The site addressed here, on inosine 5-monophosphate dehydrogenase from Roseobacteraceae, posed a problem of mixed chemistry. Its loops, strands and helices placed acidic side chains and main-chain polar groups beside valines, a glycine and a tryptophan. A binder had to cover nonpolar surface while finding partners for any polar groups it buried, and the binder in this case was a 122-residue nanobody. All structures and binding effects described below were predicted by computation, and none was measured.

Target sequence: MTTELRVRKIMTPDFVRLTRDVPIRRAVAQLVDQAASAAPVIDADDTLCGILTQKDCFGPVLEASYYQEWRGVVADFMTEGVVWVEAGQDVVGVAQTMMTSPHREFPVLENGKLVGLLSRAAVLAALSRAG

Starting nanobody: QVQLQESGGGLVQAGGSLRLSCAVSGSSVSSYQNGWYRQAPGKQREFVASINVGGNTLYRDSVKGRFTISRDNAKNTVYLQMNSLKPEDTAVYYCNAVDPLAPPKSEDYAYWGQGTQVTVSS

This is the structural model for those sequences.
Amino acid sequence: MTTELRVRKIMTPDFVRLTRDVPIRRAVAQLVDQAASAAPVIDADDTLCGILTQKDCFGPVLEASYYQEWRGVVADFMTEGVVWVEAGQDVVGVAQTMMTSPHREFPVLENGKLVGLLSRAAVLAALSRAG
Amino acid sequence: QVQLQESGGGLVQAGGSLRLSCAVSGSSVSSYQNGWYRQAPGKQREFVASINVGGNTLYRDSVKGRFTISRDNAKNTVYLQMNSLKPEDTAVYYCNAVDPLAPPKSEDYAYWGQGTQVTVSS
């Protein structure tokens, strides 16, 4: 029995990721096709710069439905100032943050590199098995 | 009300150094994820560095090893130490404070300074 559970053990390394300039229609399709609730956004320097959630997509989807025309790119709808966690971070500490946080998912970084996505569901599942 | 004020910009020769400061008022700096962004004329604002509530840092690849973000809770100030400056680092630098407990895109999610100019001559 290890003494601490780490984010890297429960994160998903296989997640939708987007770049700033991807047309929003394509980004919505990727989220829907992969059943993803969120996707981290990287810039041309491969640096994490935002996150796009399904909630962020409702505006452009409704606009496209009404006007029969898709407009904009990921950067227009994403959240800047992304809150992230470290792959080596303790899962109990993240769970405590999640008790008061509106975020359902966090990009996971390791040595400045985007390596995964951590969901609220994954944290809850992991902690329920440890008890 | 949370307010941020950058200082420390200026003109510097390539290879030189500058230290930017971001003074935070109206709340404790320790409650936020703090970041530095920059915008050159004709370009989109780009991420430079951030430090989260837990003290972990993230850097844009092109500045990693040259720039260091830090936070001094006693002075309620965030710093960006910029070494080995290059002409391509020329931009207006902005600091921000993100409340990790506020809903994204809410009025209370992110606070921004008005920027400080950094110019690196060759």
């Amino acid at each position: 029995m290890t003494t601490e559970l780490r984010v890297r053990k429960i994160m998903t390394p296989d997640f939708v990721r987007l770049t700033r300039d991807v047309p929003i229609r394509r980004a919505v399709a990727q989220l829907v096709d992969q059943a993803a609730s969120a996707a981290p956004v990287i810039d041309a320097d491969d640096t994490l710069c935002g996150i796009l959630t399904q909630k962020d997509c409702f505006g452009p989807v409704l606009e496209a439905s009404y006007y029969q025309e898709w407009r904009g790119v990921v950067a227009d709808f994403m959240t800047e100032g992304v809150v992230w966690v470290e792959a080596g971070q303790d899962v109990v500490g993240v769970a405590q943050t999640m008790m008061t946080s509106p975020h359902r998912e966090f990009p996971v970084l390791e040595n400045g590199k985007l390596v995964g996505l951590l969901s609220r569901a994954a944290v809850l599942a992991a902690l329920s098995r440890a008890g | 009300q949370v307010q941020l004020q950058e200082s420390g910009g200026g003109l510097v020769q390539a290879g030189g150094s500058l230290r930017l400061s971001c003074a935070v008022s109206g709340s404790s700096v320790s409650s936020y994820q703090n970041g530095w962004y920059r915008q050159a004329p004709g370009k989109q604002r780009e991420f430079v560095a951030s430090i989260n509530v837990g003290g972990n840092t993230l850097y844009r690849d092109s500045v990693k090893g040259r720039f260091t973000i830090s936070r001094d809770n006693a002075k309620n100030t965030v710093y960006l130490q910029m070494n080995s400056l290059k002409p391509e680092d020329t931009a207006v630098y902005y600091c921000n404070a993100v409340d990790p407990l506020a809903p994204p895109k809410s009025e209370d999610y992110a606070y921004w300074g008005q920027g400080t100019q950094v110019t690196v001559s060759s």

Residues were numbered sequentially along each chain, without an antibody numbering scheme. In the starting model, the nanobody's CDR1 and CDR2 gathered around target Trp84, while CDR3 lay along target Thr79 to Val83 and Thr100 to His103. Framework residues added salt bridges. This sequence served as the first working design, and each mutant was made from, and compared with, the working design of the time.

## Mutant 1

T57A in CDR2, with P104Q and K105Y in CDR3, gave a mutant far inferior by the score. Binder Lys105 had formed a salt bridge with target Asp56, hydrogen-bonded to the Phe77 backbone and rested against Thr79. Tyrosine did none of this and lay against target Lys55 instead. Binder Gln104 gained a hydrogen bond to target Thr79 but gave up the proline's contact with Pro102, while position 57 was peripheral before and after. Loss of the lysine's charge pairing was the likeliest cause, although it was not tested alone.

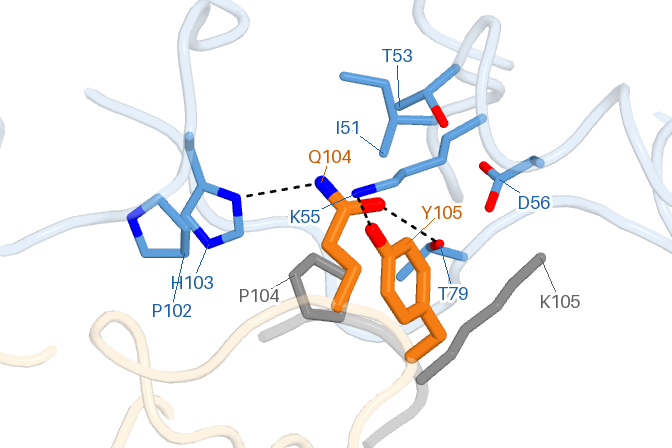
P104Q and K105Y are shown near target Lys55, Asp56, Thr79 and His103, with old side chains in gray, new ones in orange and target residues in blue. Here and below, any dashes link polar atoms that lie close in one sampled model; the discussion ignores those that don't recur across predictions.

## Mutant 2

The combination of S50T and L58V in CDR2 with V98I in CDR3 was inferior by the score. Binder Ser50 had sat against target Trp84, which threonine only grazed. Binder Val58 retained the leucine's partners, target Trp84, Leu109 and Gly112, and Ile98 still met target Gly81. Framework Asp61 and Ser62 lost their backbone hydrogen bonds to target Asp45, suggesting that the β-branched CDR2 residues had slightly altered how the nanobody was seated.

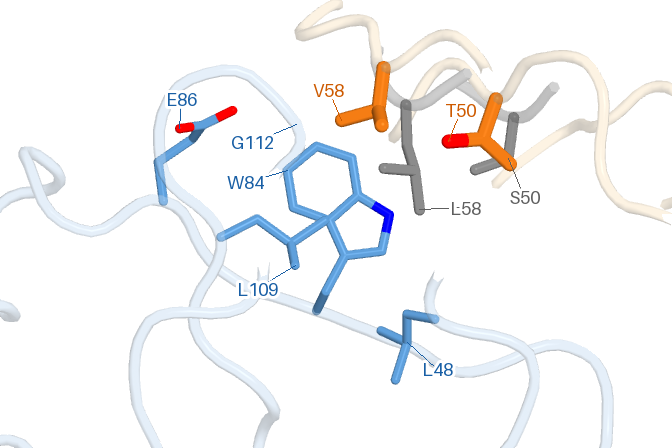
L58V and S50T are shown with target Trp84, Leu109 and Gly112.

## Mutant 3

With S50Y and N56Y in CDR2 and P100W in CDR3, the mutant was far inferior by the score. No reliable binding geometry emerged, so new contacts could not be assigned. The replaced residues had touched target Trp84, Glu86 and Val83, respectively, and the backbone of binder Pro100 had bonded to target His103. Aromatic rings may have overfilled spaces suited to compact side chains.

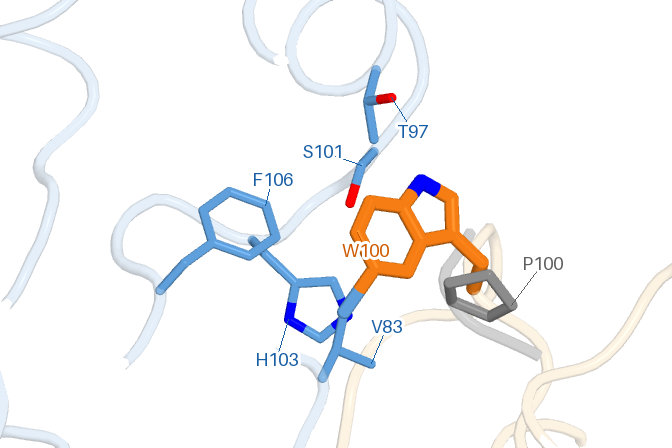
P100W is shown with target Val83, Thr97, Ser101 and His103.

## Mutant 4

N52M in CDR2 and Y109Q in CDR3 together proved far inferior by the score, and the complex could not be modelled with confidence. Binder Asn52 had adjoined target Trp84. Binder Tyr109 had lain against target Thr79 and His103 and hydrogen-bonded to the Gly81 backbone. Glutamine can also form hydrogen bonds but lacks the ring's flat surface, which may have mattered; the methionine's share was unresolved.

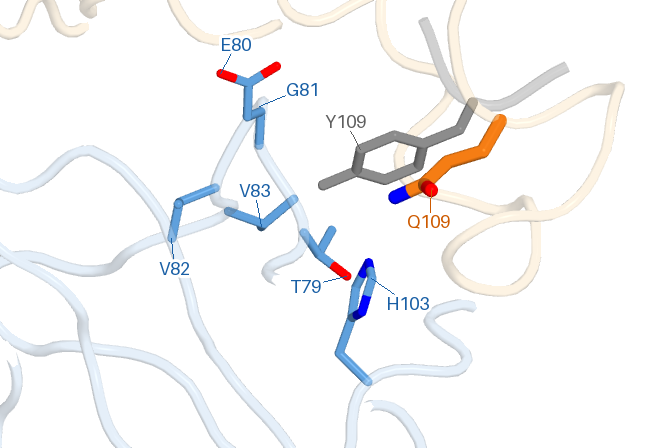
Y109Q is shown beside target Thr79 to Val83 and His103.

## Mutant 5

Pairing L58F in CDR2 with P100G in CDR3 produced a result far inferior by the score. The nanobody's placement was uncertain. Binder Leu58 had fitted among target Trp84, Leu109 and Gly112, where a rigid phenyl ring might not have been accommodated. Glycine removed the proline ring that had touched target Val83 and would also be expected to loosen CDR3.

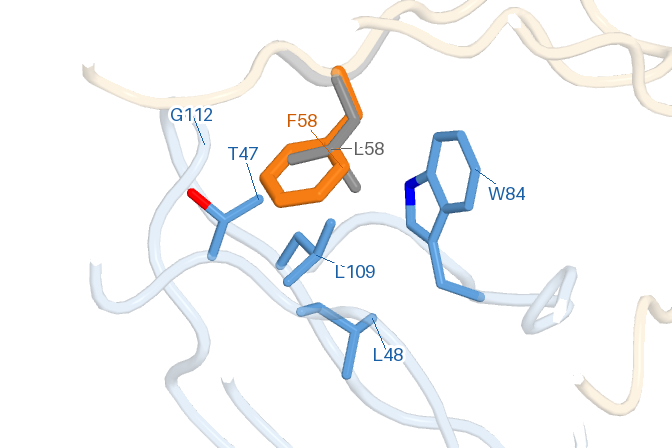
L58F, laid onto the earlier design's pose, is shown with target Trp84, Leu109 and Gly112.

## Mutant 6

The CDR3 substitutions P104I and Y109T left the mutant far inferior by the score, with no dependable model of the complex. Binder Pro104 and Tyr109 had both contacted target Thr79 and His103, so the same patch was disturbed from two positions. Threonine was probably too short to reproduce the tyrosine's contacts, while the effect of isoleucine could not be separated.

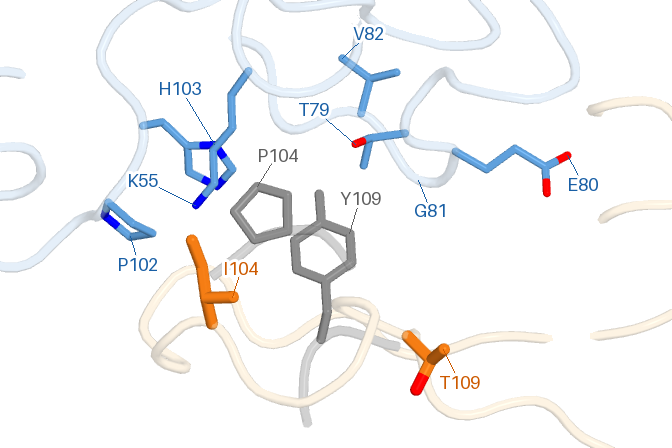
P104I and Y109T, laid onto the earlier design's pose, are shown with target Thr79, Gly81, Pro102 and His103.

## Mutant 7

Q33L in CDR1 and V98F in CDR3 yielded a mutant about level with the working design by the score. Binder Leu33 stayed against target Trp84 and reached Gly81, but could not make the glutamine's hydrogen bond to the Val82 backbone. Binder Phe98 extended the valine's contact with target Gly81 to Glu80. Binder Tyr109 gained a bond to the target Glu80 backbone but left His103, and binder Pro100 left target Val83. Gains and losses apparently cancelled, and the substitutions were not retained.

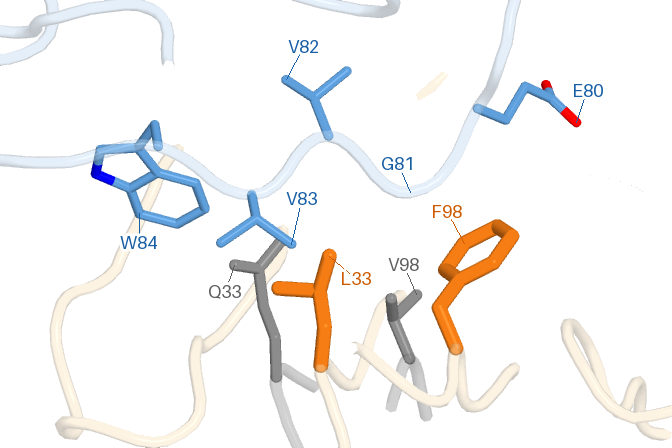
Q33L and V98F are shown along target Glu80 to Trp84.

## Mutant 8

On its own, Y109S in CDR3 was inferior by the score. Serine made no persistent contact with the target, forfeiting the tyrosine's packing against Thr79 and His103 and its bond to the Gly81 backbone. Binder Pro104 also lost target Thr79, although Pro100 gained a backbone bond to target Ser101. This single substitution indicated that a hydroxyl was insufficient without the ring that carried it to the target.

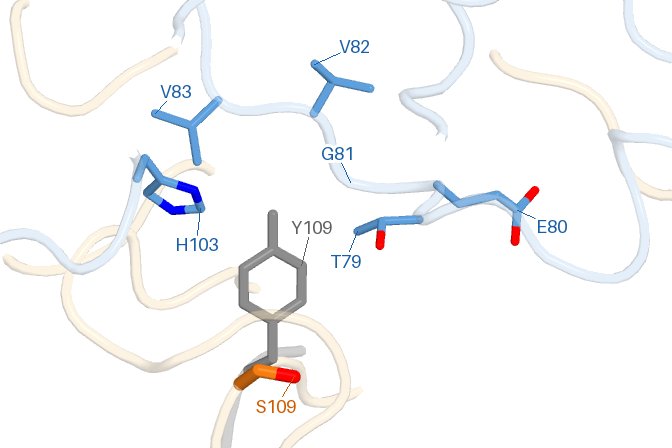
Y109S is shown with target Thr79, Gly81 and His103.

## Mutant 9

The CDR3 set L101V, P103N and Y109W was far inferior by the score and gave no trustworthy pose. Binder Leu101 had leaned on target Thr100, and binder Pro103 had only brushed target Pro102. Tryptophan preserved aromatic character at binder position 109 but changed the ring's shape and removed the hydroxyl. That mismatch, or the loss of a loop-stiffening proline, could have been responsible.

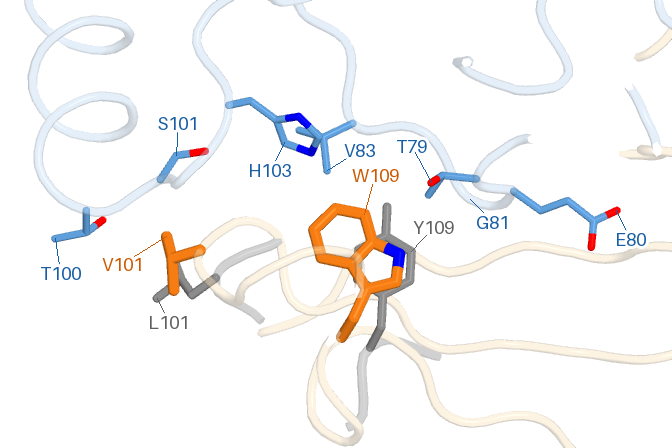
Y109W and L101V are shown with target Thr79, Gly81, Thr100 and His103.

## Mutant 10

The single CDR3 substitution A110L was superior by the score. Alanine had made no lasting target contact, whereas leucine settled against target Glu80 and Gly81. Because glycine has no side chain, it presumably left room for a nonpolar group to approach the main chain. Further away, binder Gln33 and Ser50 gained hydrogen bonds to target Trp84, and Asn52 gained one to Gln89. The salt bridges from framework Arg45 to target Glu80 and from Arg60 to Asp43 were lost, evidently at an acceptable cost. This mutant became the working design.

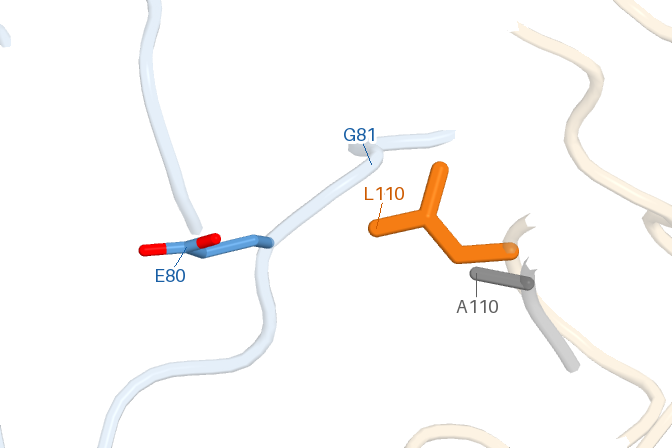
A110L is shown against target Glu80 and Gly81.

## Mutant 11

Introducing N56T in CDR2 and L110E in CDR3 made the mutant far inferior by the score. Binder Thr56 kept the asparagine's contacts with target Trp84 and Glu86. Binder Glu110 exchanged the leucine's packing for a hydrogen bond to the target Gly81 backbone and brought an acid near Glu80, a probable liability. The framework salt bridges to target Glu80 and Asp43 returned, but binder Gln33 and Ser50 lost their bonds to Trp84. The Trp84 network thus appeared more valuable than those ion pairs.

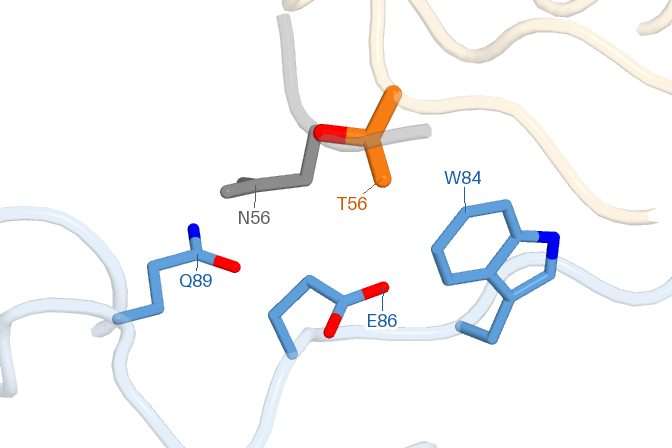
N56T is shown with target Trp84, Glu86 and Gln89.

## Mutant 12

A mutant carrying N52V and N56S in CDR2 and Y109A in CDR3 was far inferior by the score. Binder Val52 still touched target Trp84 but lacked the asparagine's hydrogen bond to Gln89, and Ser56 no longer reached target Glu86. Alanine abandoned all of the tyrosine's contacts with target Thr79, Gly81 and His103. The bonds from binder Gln33 and Ser50 to target Trp84 also disappeared, so both the CDR2 and CDR3 patches were eroded.

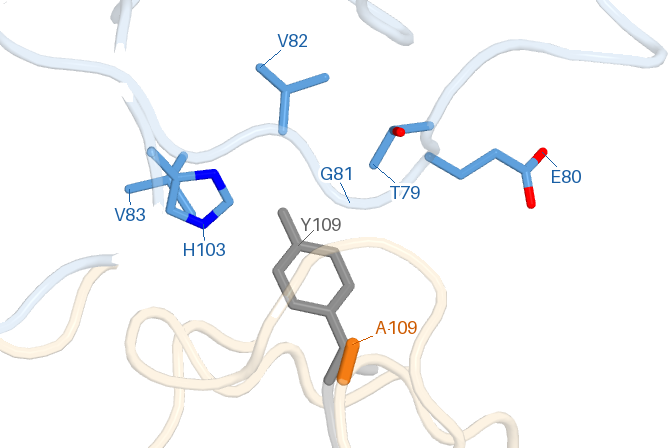
Y109A is shown with target Thr79, Gly81 and His103.

## Mutant 13

Together, L101S and P104Y in CDR3 were superior by the score. Binder Tyr104 relinquished the proline's contact with target Pro102 but kept His103 and reached Ile51, Thr53 and Thr79. The smaller Ser101 remained against target Thr100 while losing the leucine's contact with target Ser101. Binder Pro100 now touched target Thr97, and new hydrogen bonds joined binder Asn52 to the Trp84 backbone and the binder Ala102 backbone to His103; binder Tyr109 lost His103. The broad reach of the new ring offered the simplest explanation, though neither substitution was isolated. Both entered the working design.

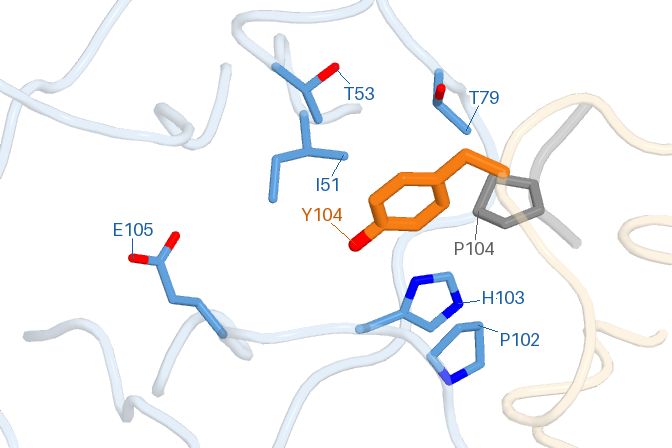
P104Y is shown with target Ile51, Thr53, Thr79 and His103.

## Mutant 14

S50V in CDR2, combined with V98Y and K105W in CDR3, was far inferior by the score. The prediction did not settle on a credible complex. Valine removed the hydroxyl through which binder Ser50 had bonded to target Trp84, and tyrosine added bulk where Val98 had met target Gly81. Tryptophan could not replace the salt bridge from binder Lys105 to target Asp56, a loss shared with mutant 1.

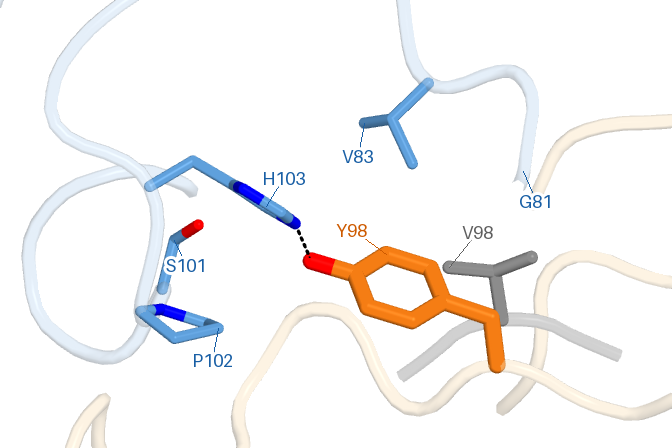
V98Y is shown with target Gly81, Val83 and His103.

## Mutant 15

S28P in CDR1, with V98I and D99N in CDR3, gave a mutant superior by the score. Binder Ile98 extended the valine's contact with target Gly81 to Val82 and Val83, and binder Ser101 gained hydrogen bonds to the backbone and side chain of target Thr100. Positions 28 and 99 made no stable target contact before or after, so any effect, perhaps through loop shape or charge, would have been indirect. Since V98I had also appeared in the inferior mutant 2, its value may have depended on its surroundings. All three substitutions were retained.

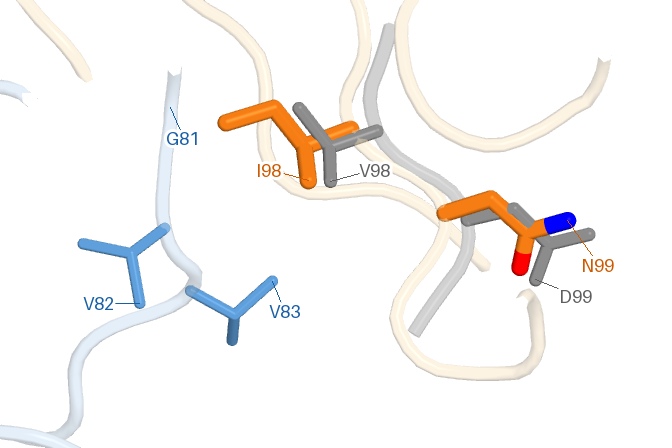
V98I and D99N are shown near target Gly81, Val82 and Val83.

## The resulting design

Mutant 15 was the best design overall and far superior by the score to the starting nanobody, with a confidently predicted interface. It carried S28P, V98I, D99N, L101S, P104Y and A110L.

Final sequence: QVQLQESGGGLVQAGGSLRLSCAVSGSPVSSYQNGWYRQAPGKQREFVASINVGGNTLYRDSVKGRFTISRDNAKNTVYLQMNSLKPEDTAVYYCNAINPSAPYKSEDYLYWGQGTQVTVSS

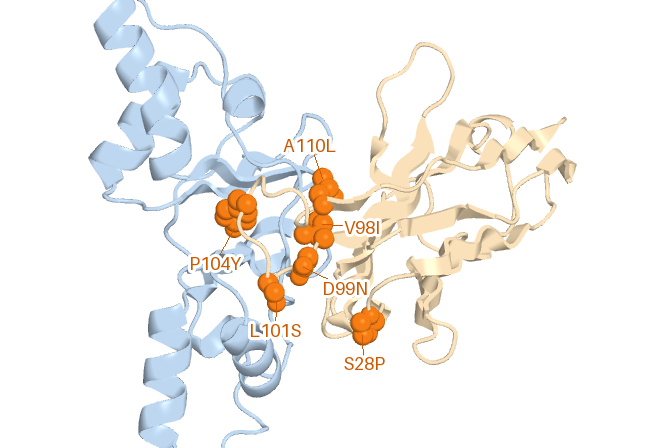
The whole final complex is shown with the target in pale blue, the binder in pale orange and side chains that differ from the start as orange spheres.

The predictions favored a binder that covered target Thr79 to Val83 with Tyr109, a leucine at 110 and a branched nonpolar residue at 98. Positions 109 and 110 had the firmest evidence, from single substitutions. Grouped substitutions further supported a tyrosine at 104 reaching target Ile51 and Thr53, a lysine at 105 pairing with Asp56, and Pro100 and Ser101 against the helix bearing target Thr97 and Thr100. Around target Trp84, the favored arrangement was modest polar side chains at binder positions 33, 50, 52 and 56, flanked by Leu58, although leucine at 33 was tolerated alongside V98F.

The predictions disfavored shortening Tyr109 and, less certainly, removing the charge at 105, placing an acid at 110, or putting aromatic or β-branched residues into the CDR2 patch. They favored close packing and hydrogen bonding along target Thr79 to Trp84, even at the expense of framework salt bridges.